Student: The target is replication factor A protein 3 from Mucoromycotina: MEKPTPRINSGLRQKYIDKTVRLTGKVVSFTGESALVESSDGGQIIIKTNRDTTWGTSYVELIGRVEKDFTFTEFSSINLGENIDLKLVDKVVEYGQKYPDLFE

The starting binder is a nanobody: QVQLQESGGGSVQAGGSLRLSCVASGSTSGIIVTDWYRQAPGKQRELVAGIQSNGTTKYGDFVKGRFTISRDNAKNTVYLQMDSLKPEDTAVYYCAALVRTSSGFYYQYWGHGTQVTVSS

Modelled complex:
Amino acid sequence: MEKPTPRINSGLRQKYIDKTVRLTGKVVSFTGESALVESSDGGQIIIKTNRDTTWGTSYVELIGRVEKDFTFTEFSSINLGENIDLKLVDKVVEYGQKYPDLFE
Amino acid sequence: QVQLQESGGGSVQAGGSLRLSCVASGSTSGIIVTDWYRQAPGKQRELVAGIQSNGTTKYGDFVKGRFTISRDNAKNTVYLQMDSLKPEDTAVYYCAALVRTSSGFYYQYWGHGTQVTVSS
């Protein structure tokens, strides 16, 4: 059985503790082993990055695990470029919650 | 794509040990993380342990050093060594793998589970 990873925002972290999810956001800062990313709902999330992670664009998609302290452990990332509409991304997050059979 | 098969479950007395195996087959080169979850009747599935492709491990708080996750890449197998078992460890244990496909999509694959029963 296979399922696409669910897409979340900062407000949904409580629901997805210890689960593998995807997160789209804007890189706010990056300091070696951690980063701060603004999620699609505007909330900022501390990311525990891979040792060799390098992000080449302002917007990234992260695949990782929500930790009990609400930090996010990155397993993988994708550069999304400079022109992402986070409000639109947040609508996709909202629809995934409202219509889980269509997005799971 | 990827198929996961758990084995090694069974019945033991409290204080005993079991070693679970999760064998992966198919397009296994894209596996990024392999996790063990467990689910007891009437409870939600919870993370037991995980291991990333780079070797980084994580354990659920309830493990308290009793379990060890490891990987044998030659056999495409992830192990969960469970020591000092308690009746509350009784559950179905599931293997799950996060896979990046060749098309760049991310999926989580699940095995069918293996029963672990710990008698007092």

Where do they meet?

Tutor: Mostly along target strands. The nanobody's CDR3 runs beside target M1 to P4 and reaches a hydrophobic patch of I63, F75 and I78, while CDR2 and the framework face D18, R65 and E67. Numbering is sequential along each chain, not an antibody scheme. All structures and binding effects here are computed predictions, not measurements. We compare each candidate with the parent sequence, the best design up to that point.

Student: Binder Y106, in CDR3, rests against target I63, S76 and I78 and hydrogen-bonds to S76. Verdict on Y106E?

Tutor: Predicted to be about neutral, so the parent sequence stays. Glutamate keeps I63 and the S76 bond and adds a salt bridge to target R22. That may offset losing I78 and binder Y109's hydrogen bond to target E2.

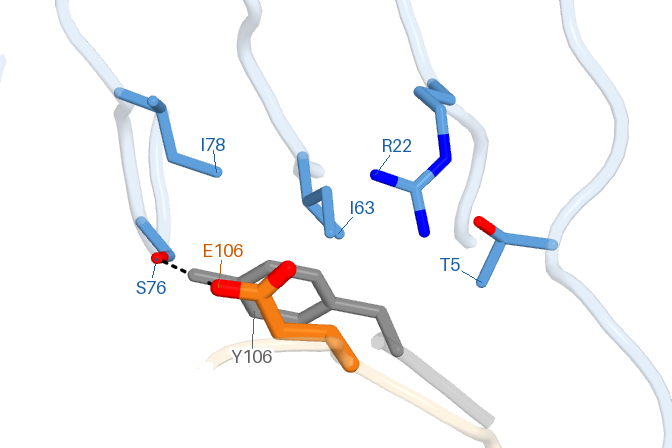
Y106E near target R22, I63, S76 and I78, with the old side chain gray, the new one orange and target residues blue. Here and below, any dashes link polar atoms that lie close in one sampled model; a bond that most other predictions lack is treated as absent in the text.

Student: Does binding survive Y106F intact, starting from that same tyrosine?

Tutor: No, predicted binding weakens, and the candidate has no reliable placement. Phenylalanine lacks the hydroxyl, so the S76 bond, which tyrosine and glutamate both make, may matter in this parent sequence.

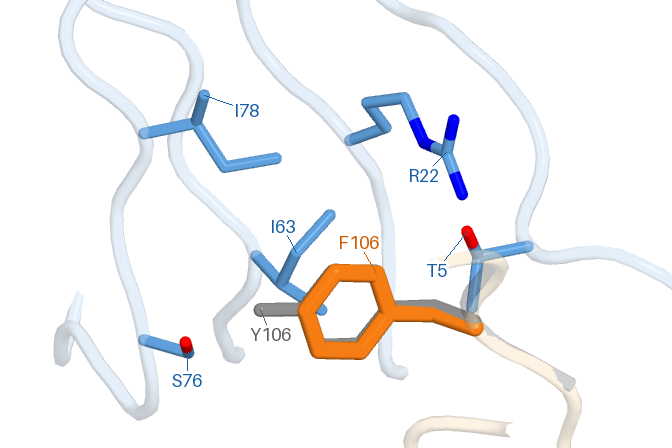
Y106F with target R22, I63, S76 and I78.

Student: Binder K58, in CDR2, forms a salt bridge with target E67 and lies against R65. Statement: K58Q would impair recognition of the target. True?

Tutor: Not true; recognition is predicted to improve greatly. Glutamine hydrogen-bonds to both R65 and E67, and binder Y37 and L47 gain contacts with target D18. A neutral amide probably suits this mixed pair because it engages both without pressing a positive charge against arginine. K58Q enters the parent sequence.

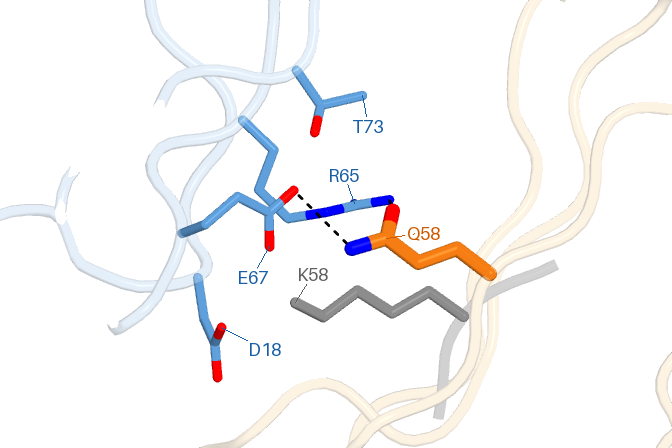
K58Q with target D18, R65, E67 and T73.

Student: Binder L98, in CDR3, touches target T20, I63 and F75. Characterise the binding outcome of L98N.

Tutor: Improved binding, as modelled, and the change is kept. Asparagine stays against T20 and hydrogen-bonds to target T5, while binder I32 takes up I63, F75 and S76. The new D18 contacts go, but the design seems to profit from adding a polar anchor with the hydrophobic patch still covered.

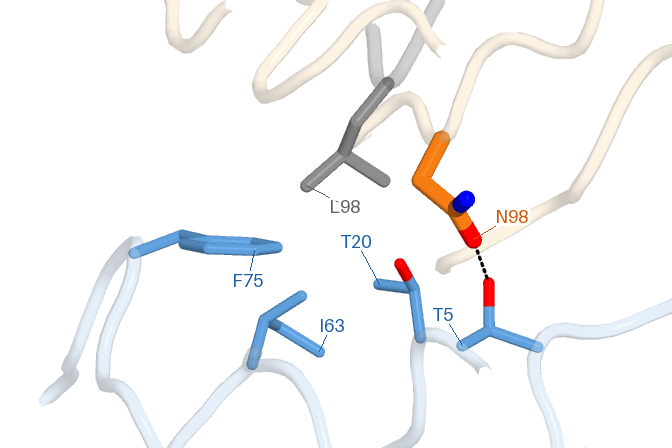
L98N with target T5, T20, I63 and F75.

Student: Binder N54, in CDR2, now hydrogen-bonds to target N50, and R100, in CDR3, grazes target I78. Does N54S/R100A strengthen binding?

Tutor: No, predicted binding gets weaker. Neither shorter side chain keeps a consistent hold on the target. Lost reach is a plausible cause, though the blame can't be divided between them.

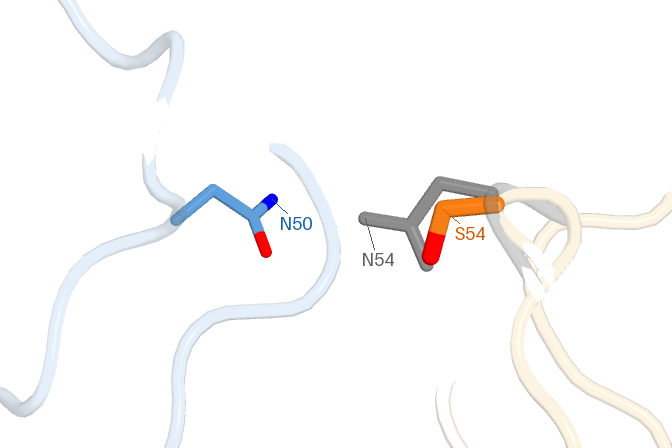
The N54S change beside target N50.

Student: Binder D35, in CDR1, forms a salt bridge with target R65. Verdict on D35G?

Tutor: Strongly detrimental in the prediction, with no dependable binding arrangement. Glycine leaves the arginine without its acidic partner, which suggests that this charge pair anchors the interface.

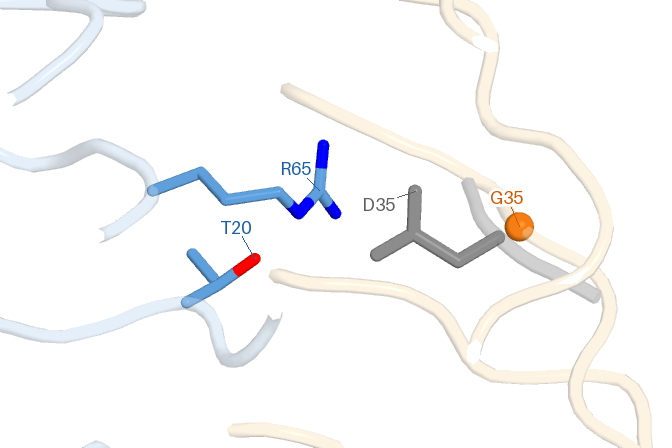
D35G laid onto the parent's pose, with target T20 and R65.

Student: By now binder Y106 has left S76; it touches target R22 and I63 and makes a backbone bond with T5. Binder Q108 bonds to the backbones of target K3 and T20 and touches K3 and T5. Does binding survive Y106P/Q108E intact?

Tutor: Yes, and it is predicted to improve, so both changes join the parent sequence. Proline keeps those contacts and fits more closely against T5, perhaps stiffening the loop. Glutamate gives up T20 and T5 but keeps the K3 backbone bond and adds a salt bridge to that lysine. Binder R100 also gains a salt bridge with target E61 and a hydrogen bond to S76. Neither change can take the credit alone.

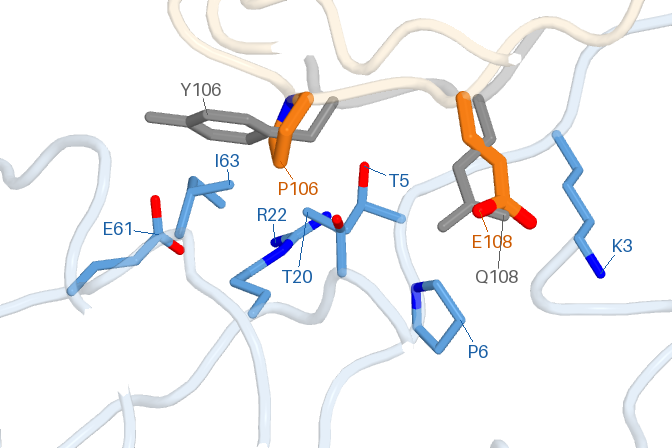
Y106P/Q108E with target K3, T5, T20, R22, E61 and I63.

Student: Binder Y109, in CDR3, leans on target E2. Statement: Y109E would impair recognition. True?

Tutor: Not true; predicted recognition stays about steady, and the parent sequence stands. Glutamate touches target M1 and E2 and hydrogen-bonds to M1's backbone, while neighbouring binder residues trade contacts. The chain end may be exposed enough to tolerate two acids together.

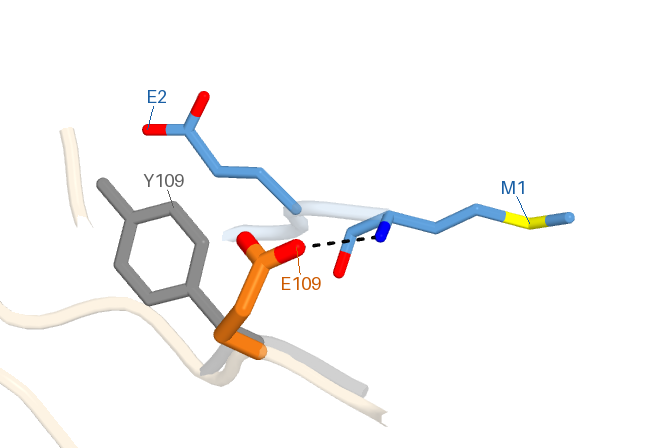
Y109E with target M1 and E2.

Student: Binder P106 sits against target T5, R22 and I63, and E108 pairs with target K3. Characterise the outcome of P106A/E108L.

Tutor: Impaired binding, by prediction. Backbone-to-backbone bonds survive at both positions, but alanine loses the close fit to T5 and leucine loses the salt bridge. Side chains seem to add something beyond backbone pairing, though either change could be responsible.

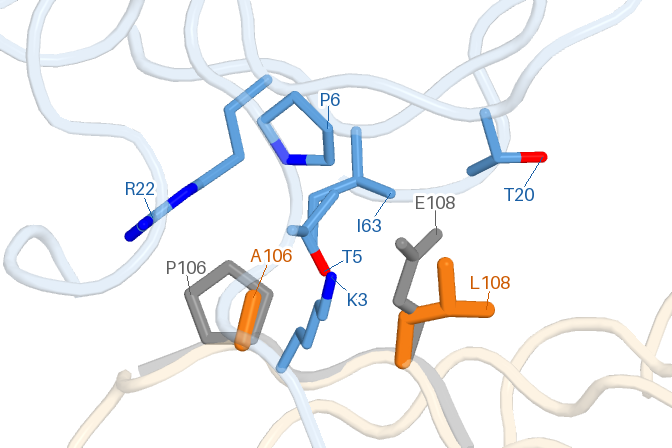
P106A/E108L with target K3, T5, R22 and I63.

Student: Back to binder D35 and its salt bridge with target R65. Does D35Y strengthen binding?

Tutor: No, computed binding gets much weaker. Tyrosine hydrogen-bonds to target T20 and R65 and reaches F75, but the salt bridge is gone, as is binder R100's with target E61. Extra contact apparently cannot replace the charge.

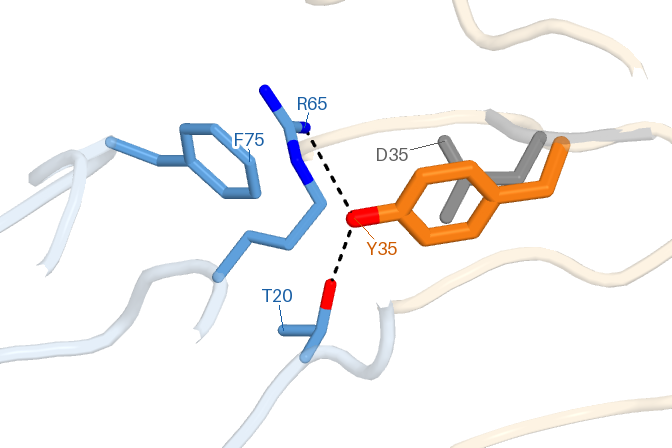
D35Y with target T20, R65 and F75.

Student: Binder D35 and E108 pair with target R65 and K3, respectively. Verdict on D35S/E108L?

Tutor: Predicted to be strongly detrimental, and the complex cannot be placed with confidence. Both acids are removed. The earlier results at 35 suggest that serine could be enough to explain it, but this candidate doesn't isolate it.

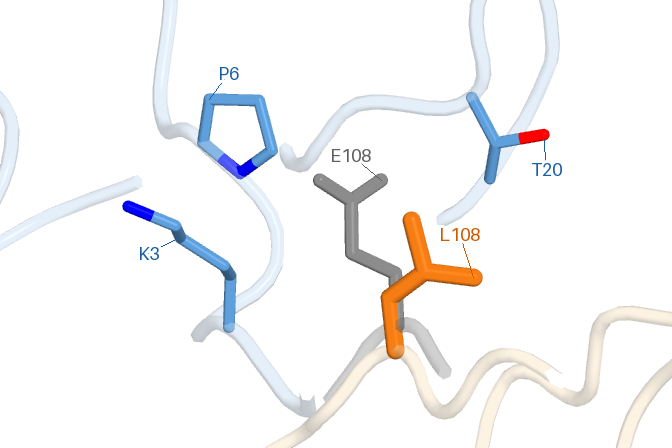
The E108L change with target K3, P6 and T20.

Student: Binder Q58 hydrogen-bonds to target R65 and E67, and E108 has its bridge to target K3. Does binding survive Q58K/E108R intact?

Tutor: No, it weakens sharply in the prediction, leaving no trustworthy structure. On the parent's geometry, each change would put a positive charge beside another, at R65 and K3. Repulsion is a likely reason, consistent with the earlier gain from K58Q.

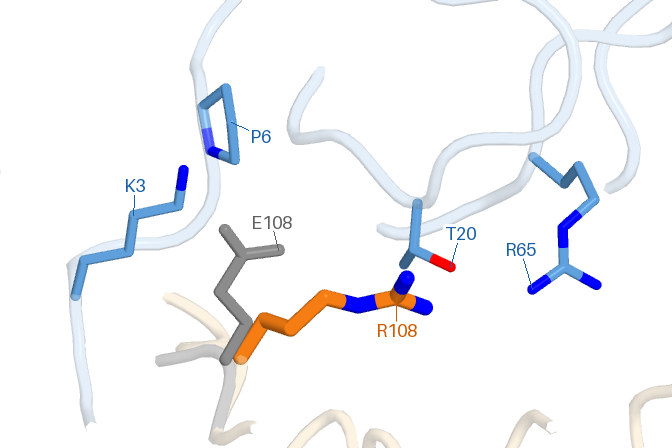
Q58K/E108R laid onto the parent's pose, showing E108R with target K3, P6, T20 and R65.

Student: Binder N98 hydrogen-bonds to target T5 and touches T5 and T20, while G104, in CDR3, makes no lasting contact. Statement: N98Y/G104F would impair recognition. True?

Tutor: True, predicted recognition is badly impaired. Tyrosine keeps only T20, and phenylalanine just brushes target E61. Binder Y107 loses a backbone bond to T5, and R100 its bridge to E61. Either ring might be disturbing the loop's fit.

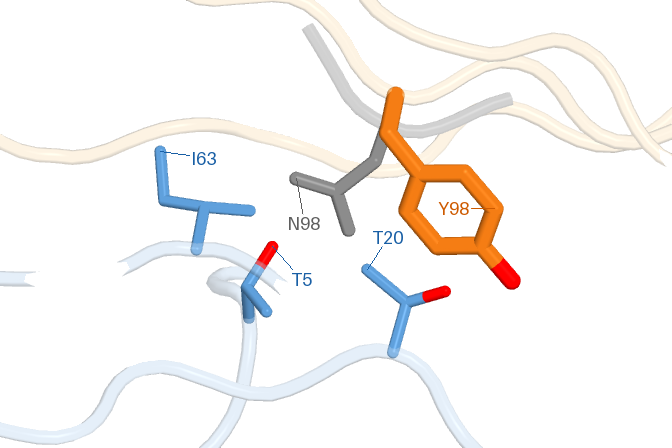
The N98Y change with target T5, T20 and I63.

Student: Binder Y109 still rests on target E2. Characterise the outcome of Y109R.

Tutor: Essentially unchanged binding is predicted, so tyrosine stays. Arginine touches target M1 and E2 without forming a salt bridge. With either charge tolerated, this position appears to select little.

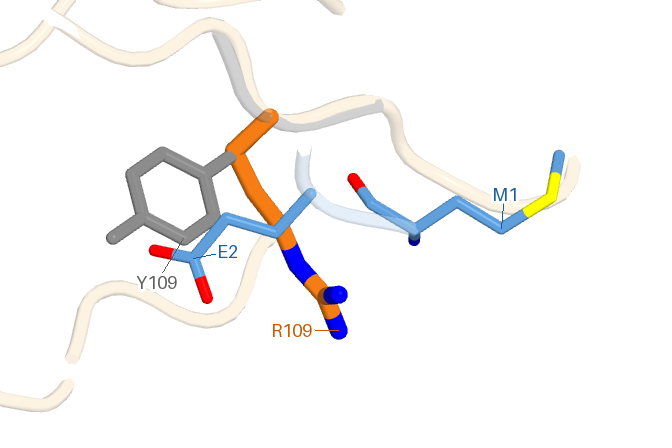
Y109R with target M1 and E2.

Student: Binder V33, in CDR1, touches target F75, and N98 holds target T5 and T20. Does V33I/N98Y strengthen binding?

Tutor: No, modelled binding gets far weaker. Isoleucine keeps F75, but tyrosine again loses T5, as does binder Y107. Binder Q58's bond to target E67 and E108's bridge to K3 also go. N98Y is the suspect, being common to two much poorer candidates, though it is never tried alone.

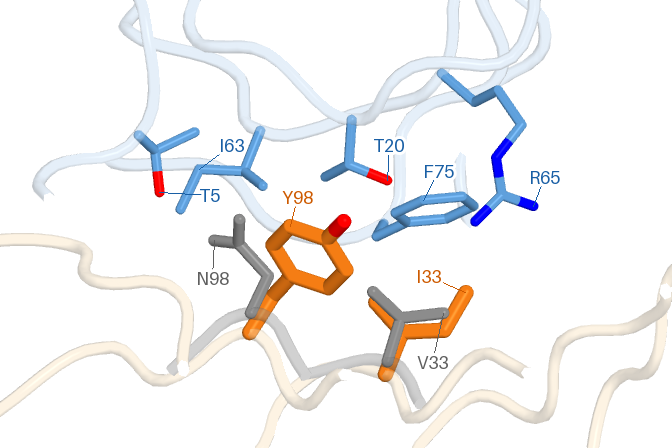
V33I/N98Y with target T5, T20, I63, R65 and F75.

Student: Binder D35 pairs with target R65, and N98 bonds to target T5. Verdict on D35H/N98S?

Tutor: Strongly detrimental, as computed. The binder shifts position, with histidine bonding to the backbone of target Q44 and serine touching I46. Removing both polar anchors probably lets it slide, though their separate effects are unknown.

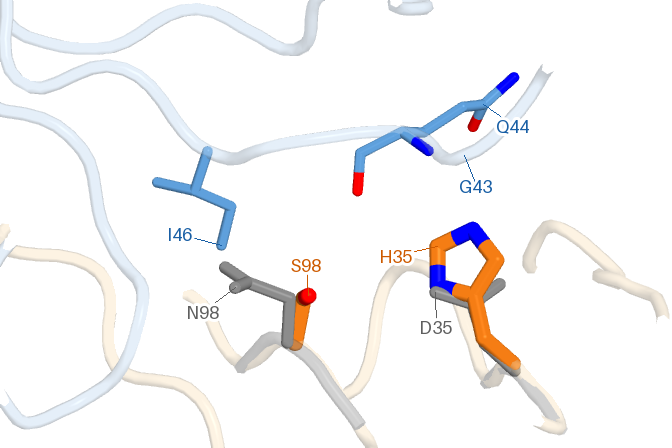
D35H/N98S with target G43, Q44 and I46, the old binder laid onto the new pose.

Student: Which design comes out best overall?

Tutor: The one carrying K58Q/L98N/Y106P/Q108E, predicted to bind far better than the start, with a confidently modelled interface: QVQLQESGGGSVQAGGSLRLSCVASGSTSGIIVTDWYRQAPGKQRELVAGIQSNGTTQYGDFVKGRFTISRDNAKNTVYLQMDSLKPEDTAVYYCAANVRTSSGFPYEYWGHGTQVTVSS

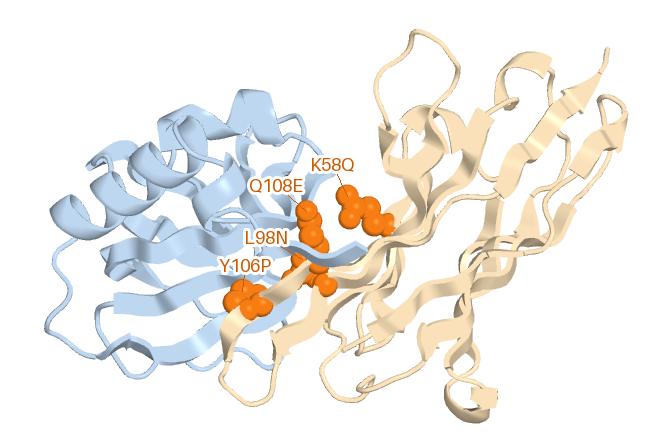
The whole final complex, target pale blue and binder pale orange, with side chains that differ from the start as orange spheres.

Student: So what does this target want from a binder?

Tutor: The predictions favor matching its charges. Target R65 wants an acid at binder 35, since every candidate without that aspartate fares far worse, and a neutral amide at 58 that also bonds to E67. At 98 they favor asparagine, hydrogen-bonded to target T5, while binder I32 and V33 cover the hydrophobic patch around F75.

Along the target's N-terminal stretch, they favor backbone pairing by CDR3, with proline at 106 and glutamate at 108 facing K3, supported only as a pair. Binder R100 reaches target E61, and 109 accepts either charge. Avoid lysine at 58 and, on less direct evidence, a positive charge at 108 or a bulky ring at 98. Above all, don't trade the salt bridge at 35 for more contact.